A nanobody against FliT

The target is the flagellar protein FliT from Thalassomonas: MTTEPMQMSAPDLKQELLALIALSEEMLAIAQEEEIDVNLLAEKEQQRSAGVQHFFQAYDKSAYQTEKQLLSTLQQLDRQILTRCNEYKQTVADQLIGFKKNQKAVNAYKGK

The starting nanobody, numbered sequentially rather than by an antibody scheme: EVQLVESGGGLVQAGGSLRLSCVASGISFKYSQYAWYRQPPGNERDWVATITPTITEYADSVKGRFTVSRDNAKNTLYLQMNSLEPEDTATYYCWDGNKQIWGQGTLVTVSS

This is the structural model for those sequences.
Amino acid sequence: MTTEPMQMSAPDLKQELLALIALSEEMLAIAQEEEIDVNLLAEKEQQRSAGVQHFFQAYDKSAYQTEKQLLSTLQQLDRQILTRCNEYKQTVADQLIGFKKNQKAVNAYKGK
Amino acid sequence: EVQLVESGGGLVQAGGSLRLSCVASGISFKYSQYAWYRQPPGNERDWVATITPTITEYADSVKGRFTVSRDNAKNTLYLQMNSLEPEDTATYYCWDGNKQIWGQGTLVTVSS
């Protein structure tokens, strides 16, 4: 039953939002690690993107307008994940730039 | 493989209490969305409660009487049911909202 195409009743609108929020909370925790497991984060983002697409295909504004708080929470989590990912990319880029500067200094010294 | 195993069901008199457990196997318990559903005899499966890392939600029919919780160290989800009524008689299922899998169910019978 659980992994089979035969399912019990599908989750309602609120349950789909709570699942996306839970997935986003997991992604934020992954993104907050000192060293981000980018492959795991990408896998979770694919899952979340598919879920978001399904949600807005399945429900219109009249159906989800009573859940504005959950939608706002989902949006806030998305912004936090993106912010952390951008900070991480900048940290890696700065480390690479610093490594290249050290190589240039060593090479310049040896050439003299 | 991920599996969910419910326990704690039984026969209880109206006004009584029961605590159901759901042991999850696998990884990522801490960040998953879990829910309790129930299926009264001869009826469709109804939503009872949902828990995420930060959110709990309840069906109106159980709010104030039921409490969902989790113990991440034991990978165990709980449903504390107080002030039980005969209408609470059902097979109770836990559900992993991220993987969309169900447990086997545990029967709760509330006698008048």

All structures and effects on binding described here are inferred by computation, and none is measured.

Round 1. Changing the binder's proline 53 to valine, in CDR2, is predicted to boost binding greatly. The starting design has no reliable placement on FliT, whereas Val53 rests against the target's Glu25 and hydrogen-bonds to it through the backbone. Proline lacks a backbone NH, so the change plausibly supplies a donor for that carboxylate. This design becomes the template, the best so far and the basis for further changes.

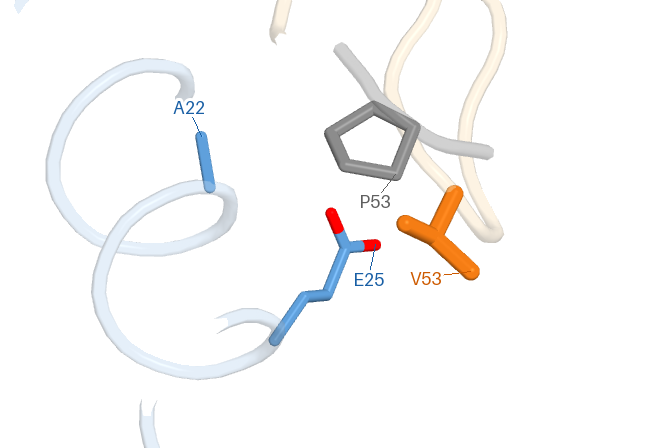
Proline 53 to valine beside target Ala22 and Glu25, with the old side chain gray, the new one orange and target residues blue. Only one of the repeated predictions is pictured each time, with dashes for its possible hydrogen bonds; the description keeps to bonds found in a majority of the models.

Round 2. With glutamine 33 to leucine in CDR1, predicted affinity is about the same. The glutamine touches the target's Ala22, and the leucine extends to Leu18 and Ala19 as well. That nonpolar patch ought to suit leucine, but the extra contact brings no evident benefit, and Gln33 stays.

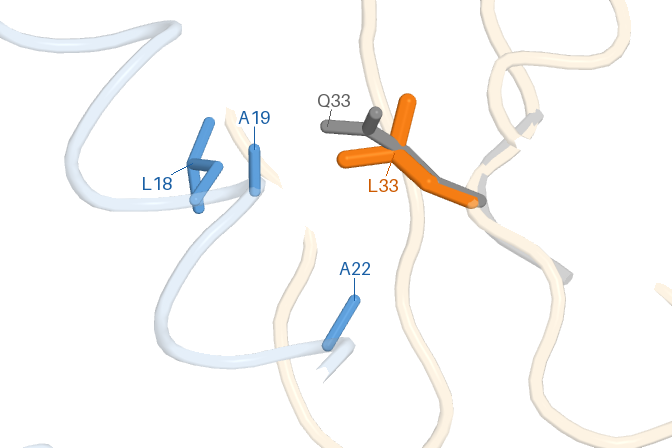
Glutamine 33 to leucine near target Leu18, Ala19 and Ala22, with the old binder laid onto the new pose.

Round 3. Threonine 50 to glutamate, in CDR2, makes a much poorer predicted binder. Thr50 lies against the target's Leu18, and the variant cannot be placed with confidence. A longer, charged side chain is probably hard to bury beside a leucine. The template keeps its threonine.

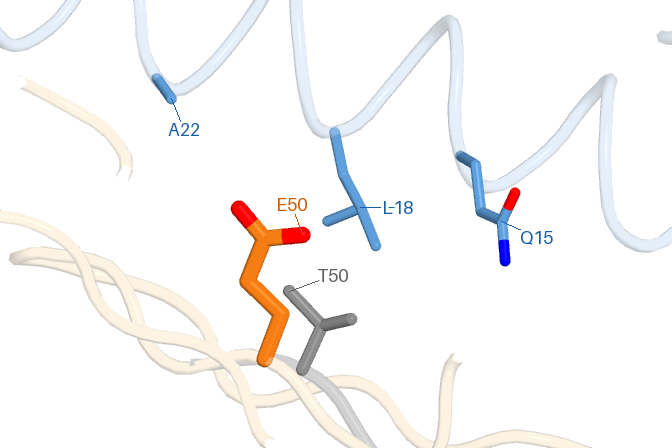
Threonine 50 to glutamate, with target Gln15, Leu18 and Ala22.

Round 4. Three CDR2 changes come together: threonine 50 to tyrosine, threonine 52 to serine and valine 53 to lysine. Predicted affinity falls sharply. In the template, Thr50 meets the target's Leu18, while Thr52 and Val53 hydrogen-bond to its Glu25. The variant has no dependable pose, and the loss cannot be assigned to any one change. All are dropped.

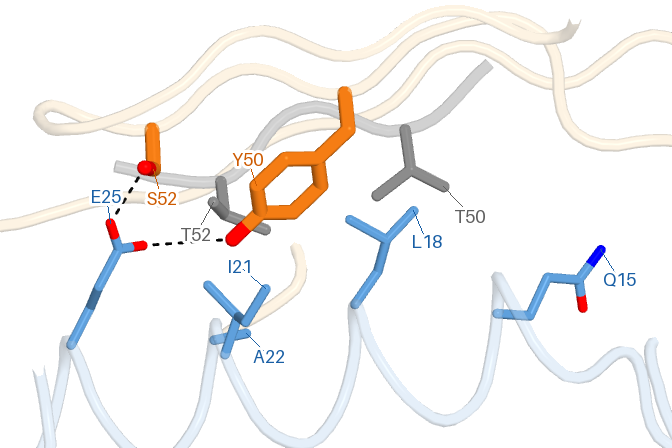
Threonine 50 to tyrosine and threonine 52 to serine, among target Gln15, Leu18, Ile21, Ala22 and Glu25.

Round 5. Isoleucine 55 to leucine, also in CDR2, is predicted to diminish binding. Ile55 contacts the target's Ile21 and Thr73, but leucine keeps only Ile21, and the binder's Glu57 loses touch with target Leu70. The two side chains are the same size, so the position of the branch is the likely issue. The template stands.

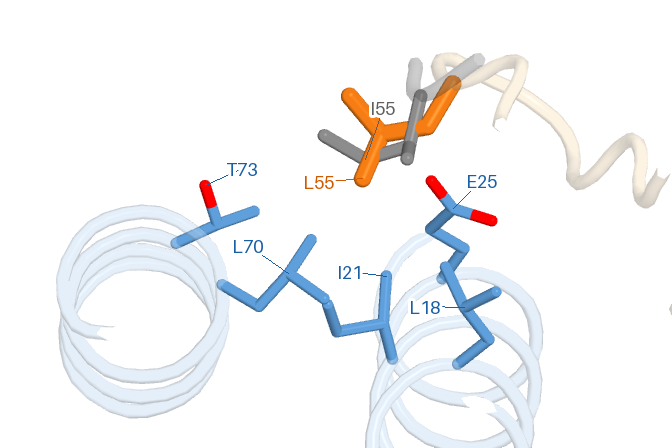
Isoleucine 55 to leucine, with target Leu18, Ile21, Leu70 and Thr73.

Round 6. Predicted affinity is far lower after changing glutamate 57 to arginine in CDR2. Glu57 forms a salt bridge with the target's Lys14 and lies along Leu18 and Leu70. Arginine would turn that attraction into repulsion, which may be why no convincing pose emerges. Glu57 is retained.

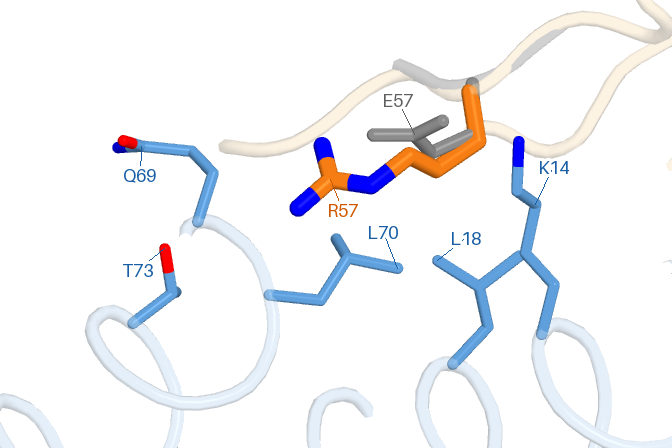
Glutamate 57 to arginine near target Lys14, Leu18 and Leu70, with the variant laid onto the earlier design's pose.

Round 7. Isoleucine 55 to valine gives a better predicted binder. The shorter side chain trades the target's Ile21 and Thr73 for Leu18. Valine keeps the beta branch that leucine lacks, so I read this site as preferring a compact, beta-branched residue, though the contacts alone do not account for the gain. Val55 enters the template.

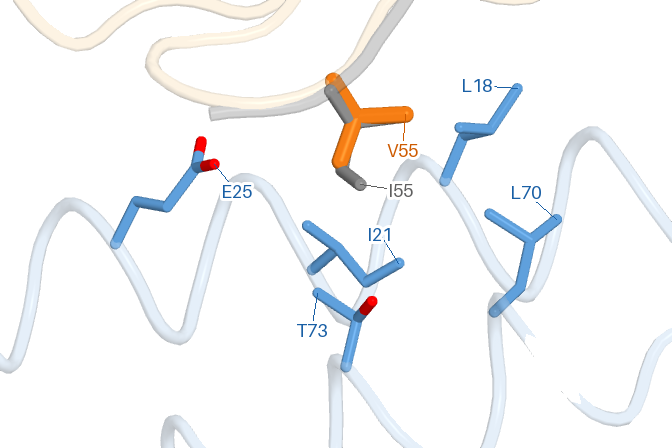
Isoleucine 55 to valine, with target Leu18, Ile21, Leu70 and Thr73.

Round 8. Serine 32 to alanine, in CDR1, leaves predicted affinity essentially unchanged. Neither residue makes a consistent contact with FliT, so the hydroxyl seems dispensable. With nothing gained, the serine remains.

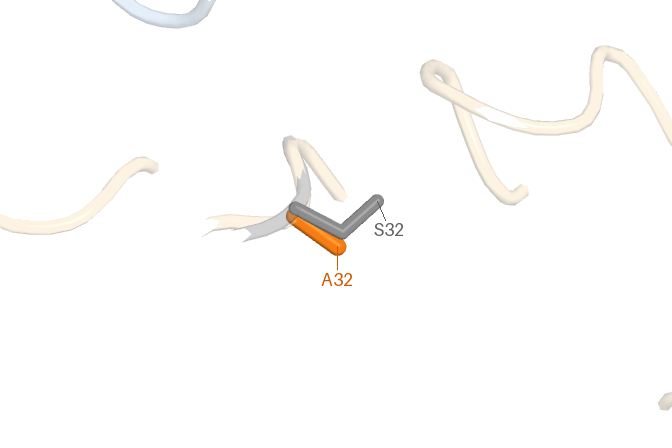
Serine 32 to alanine, with no target residue near enough to draw.

Round 9. This round combines tyrosine 31 to leucine and tyrosine 34 to leucine in CDR1 with asparagine 98 to lysine in CDR3. Predicted affinity rises. Leu31 keeps the tyrosine's contact with target Ala29 but gives up Glu26. Position 34 has no lasting target contact either way, and Lys98, like the asparagine, only grazes Glu26. A positive charge near that glutamate could help, but the contacts offer no clear explanation. All three changes are carried forward.

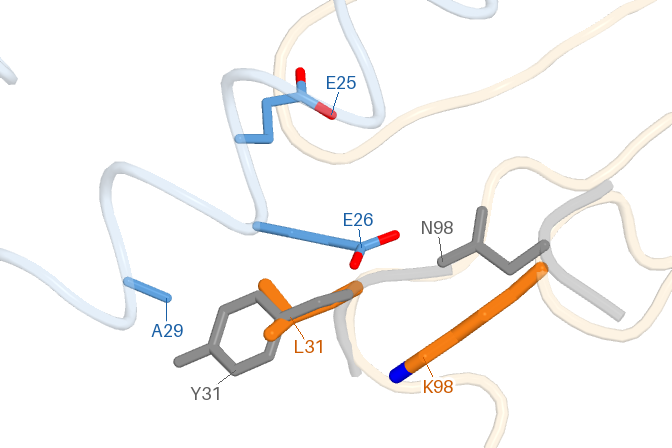
Tyrosine 31 to leucine and asparagine 98 to lysine, with target Glu25, Glu26 and Ala29.

Round 10. Changing glutamate 57 to tryptophan is predicted to diminish binding severely. The ring reaches the target's Leu18, Gln69 and Leu70 and removes an unfavorable approach to its Glu67. However, the salt bridge to target Lys14 disappears, as does the contact between that lysine and the binder's framework Trp47. Taken with the arginine result, this suggests that pairing with Lys14 matters more than added surface. The template keeps Glu57.

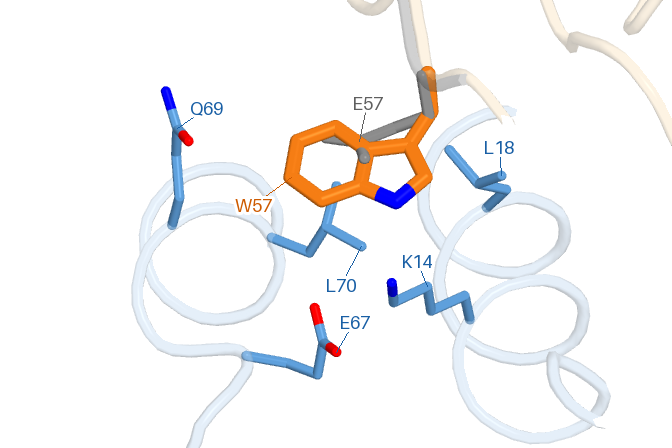
Glutamate 57 to tryptophan, surrounded by target Lys14, Leu18, Glu67, Gln69 and Leu70.

Round 11. Predicted affinity is higher with leucine 31 to tyrosine, a return to the starting residue. The ring again spans the target's Glu26 and Ala29. Meanwhile the binder's Gln33 leaves target Ala22, meets Leu18 and hydrogen-bonds to both the side chain and backbone of Gln15. This design becomes the template. It also implies that the gain in round 9 came from Leu34, Lys98 or both, despite the leucine at 31.

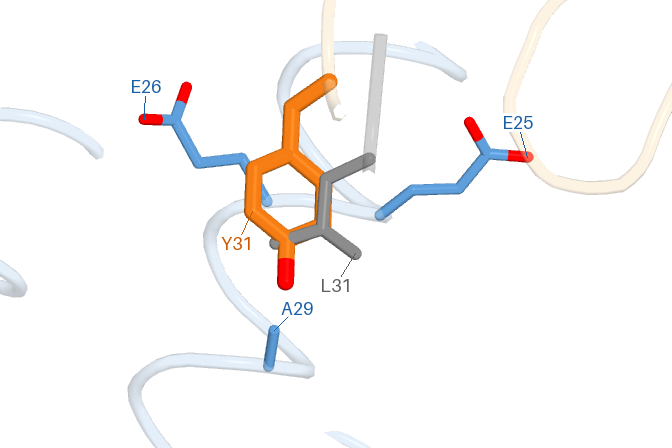
Leucine 31 to tyrosine, with target Glu25, Glu26 and Ala29.

Round 12. Threonine 50 to isoleucine yields a far poorer predicted binder. In this template, Thr50 hydrogen-bonds to the target's Gln15 as well as touching Leu18. Isoleucine contacts both but cannot make the bond. The binder's Trp47 loses Gln15, and new contacts, from binder Tyr37 to Gln15 and binder Trp102 to target Met6, do not compensate. Since glutamate also fares badly, the site appears to need something small, polar and uncharged. Thr50 stays.

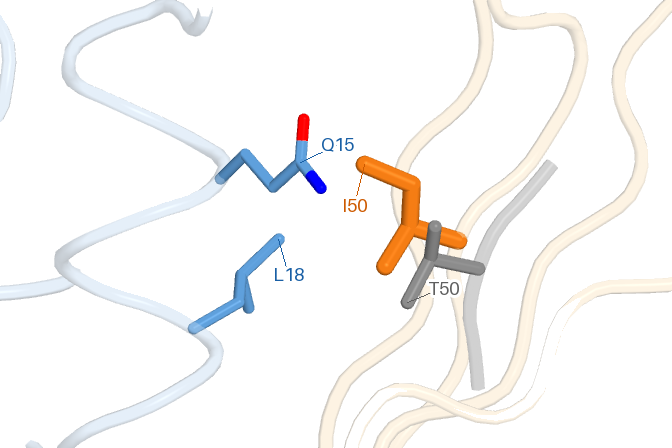
Threonine 50 to isoleucine, against target Gln15 and Leu18.

Round 13. With serine 32 to isoleucine, predicted affinity falls. Serine only brushes the target's Ala22, and isoleucine adds little beyond a faint contact with Glu25, yet the pose moves. The binder's Gln33 loses target Gln15 and Leu18, while its Lys30 gains a salt bridge to target Glu33. Alanine is tolerated here, so bulk is the probable trouble. The change is discarded.

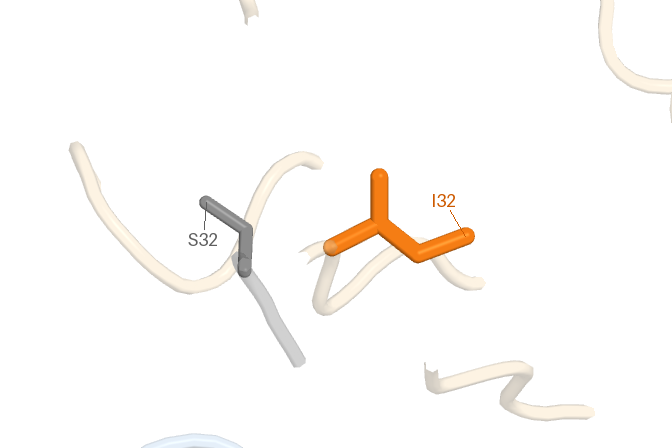
Serine 32 to isoleucine, with no target residue within drawing range.

Round 14. Valine 53 to isoleucine makes neither a better nor a poorer predicted binder. Both residues lie against the target's Glu25 and keep the backbone hydrogen bond, as one would expect if the backbone is what counts. Elsewhere, binder Val55 picks up target Ile21 and binder Trp47 loses target Pro11. Val53 is kept.

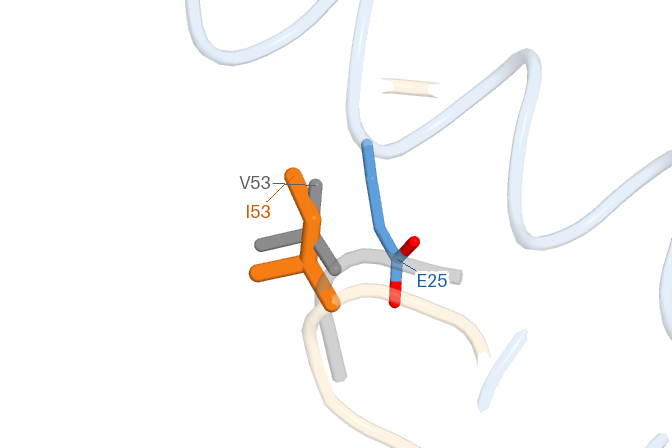
Valine 53 to isoleucine, next to target Glu25.

Round 15. Predicted affinity holds roughly level with lysine 98 to leucine. Lys98 now forms a salt bridge with the target's Glu26, but also sits near the like charge of its Lys44. Leucine gives up both and settles against target Ala19 and Leu23. A compromised ion pair and a nonpolar contact seem to be worth about the same, and the template retains lysine.

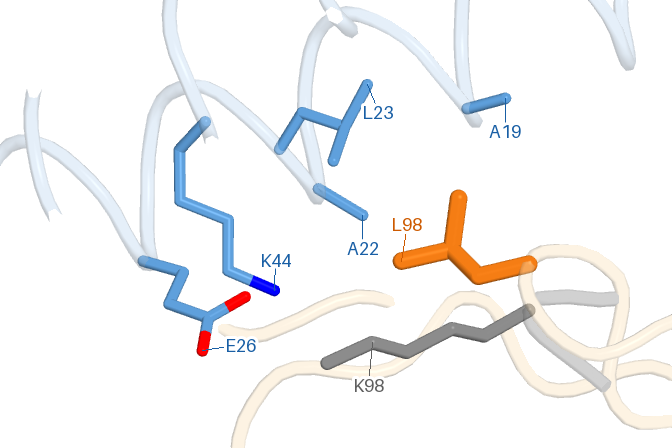
Lysine 98 to leucine, with target Ala19, Ala22, Leu23, Glu26 and Lys44.

Round 16. Threonine 52 to serine, this time alone, is predicted to diminish binding greatly. Serine preserves the hydrogen bond to the target's Glu25 but, lacking the methyl group, loses Leu18 and Ala22. The binder shifts: its Tyr31 comes off target Glu26 and Ala29, and its Gln33 exchanges the backbone of target Gln15 for that of Leu18. The methyl apparently helps seat the whole interface, and its loss may have contributed in round 4. Thr52 remains.

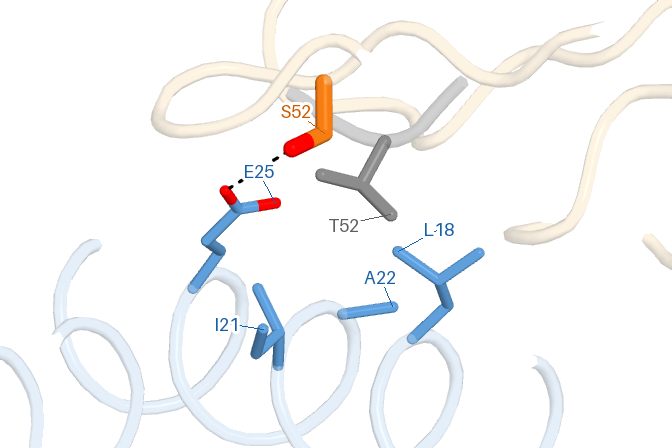
Threonine 52 to serine, with target Leu18, Ile21, Ala22 and Glu25.

Round 17. Serine 28 to asparagine and glutamine 33 to leucine in CDR1 are joined by glutamine 100 to lysine in CDR3, and predicted affinity is lower. Positions 28 and 100 make no persistent target contact before or after. Leu33 touches target Ala19 and Ala22 but forfeits the hydrogen bonds to Gln15. As the pose shifts, binder Thr52 loses target Leu18 and binder Lys63 approaches the like charge of target Lys14. Gln33 lacked those bonds in round 2, which could explain why leucine was harmless then, but the three changes cannot be separated here. None is adopted.

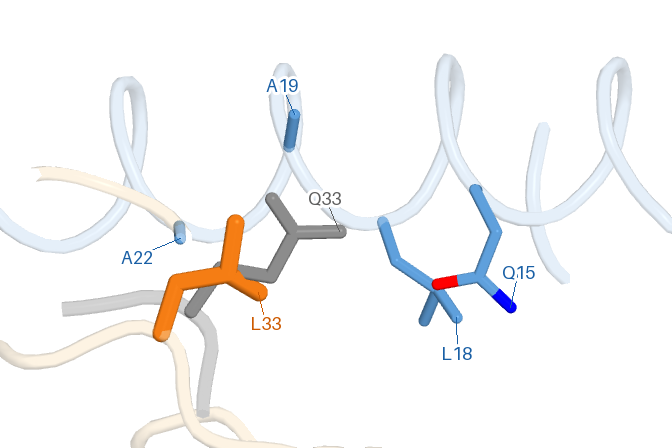
Glutamine 33 to leucine, with target Gln15, Leu18, Ala19 and Ala22.

Round 18. When the change is tyrosine 31 to lysine, predicted affinity falls steeply. Lysine reaches the target's Ala29 but loses Glu26, forming no salt bridge despite the opposite charge. The binder's Gln33 also loses its hydrogen bonds to target Gln15. Leucine shows the same pattern, which suggests that the broad ring helps hold CDR1 in position. Tyr31 stays.

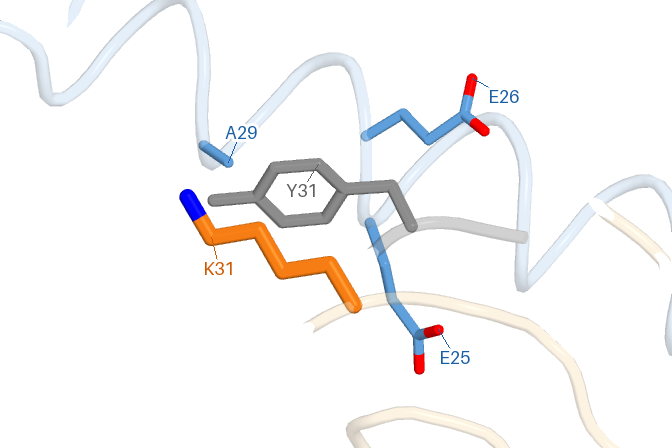
Tyrosine 31 to lysine, with target Glu25, Glu26 and Ala29.

The best design is the template from round 11, a far better predicted binder than the start, with a confidently modelled interface. It carries tyrosine 34 to leucine, proline 53 to valine, isoleucine 55 to valine and asparagine 98 to lysine.

Its sequence is: EVQLVESGGGLVQAGGSLRLSCVASGISFKYSQLAWYRQPPGNERDWVATITVTVTEYADSVKGRFTVSRDNAKNTLYLQMNSLEPEDTATYYCWDGKKQIWGQGTLVTVSS

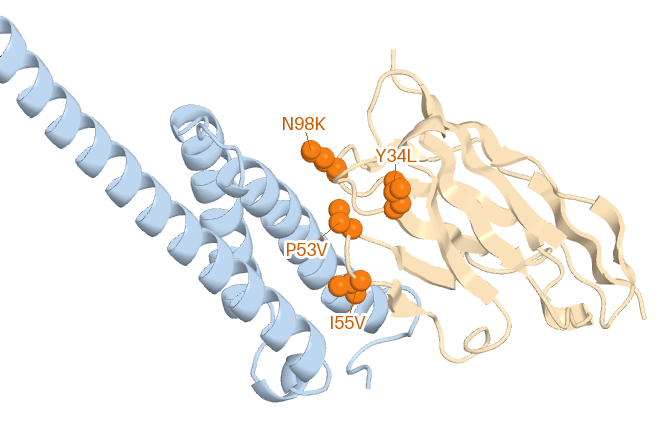
The whole final complex, with the target pale blue, the binder pale orange and side chains that differ from the start as orange spheres.

The predictions favor a binder that follows FliT's helical surface from Pro11 to Ala29, covering Leu18 with compact side chains and satisfying the polar groups around it. CDR2 carries most of this. It does best with threonine at 50 for target Gln15 and Leu18, threonine at 52 to supply both hydroxyl and methyl, valine at 55, and glutamate at 57 opposite target Lys14. Valine or isoleucine at 53 offers a backbone hydrogen bond to target Glu25, which the binder's Thr54 also engages.

On the flanks, the models favor tyrosine at binder position 31, a small residue at 32 and, less certainly, glutamine at 33 for target Gln15. Framework Trp47 covers target Pro11, Lys14 and Gln15, though it is never varied, and position 98 accepts lysine or leucine. The predictions argue against proline at 53, replacing either threonine at 50 or 52, leucine at 55, bulk at 32, and giving up the ring at 31 or the negative charge at 57.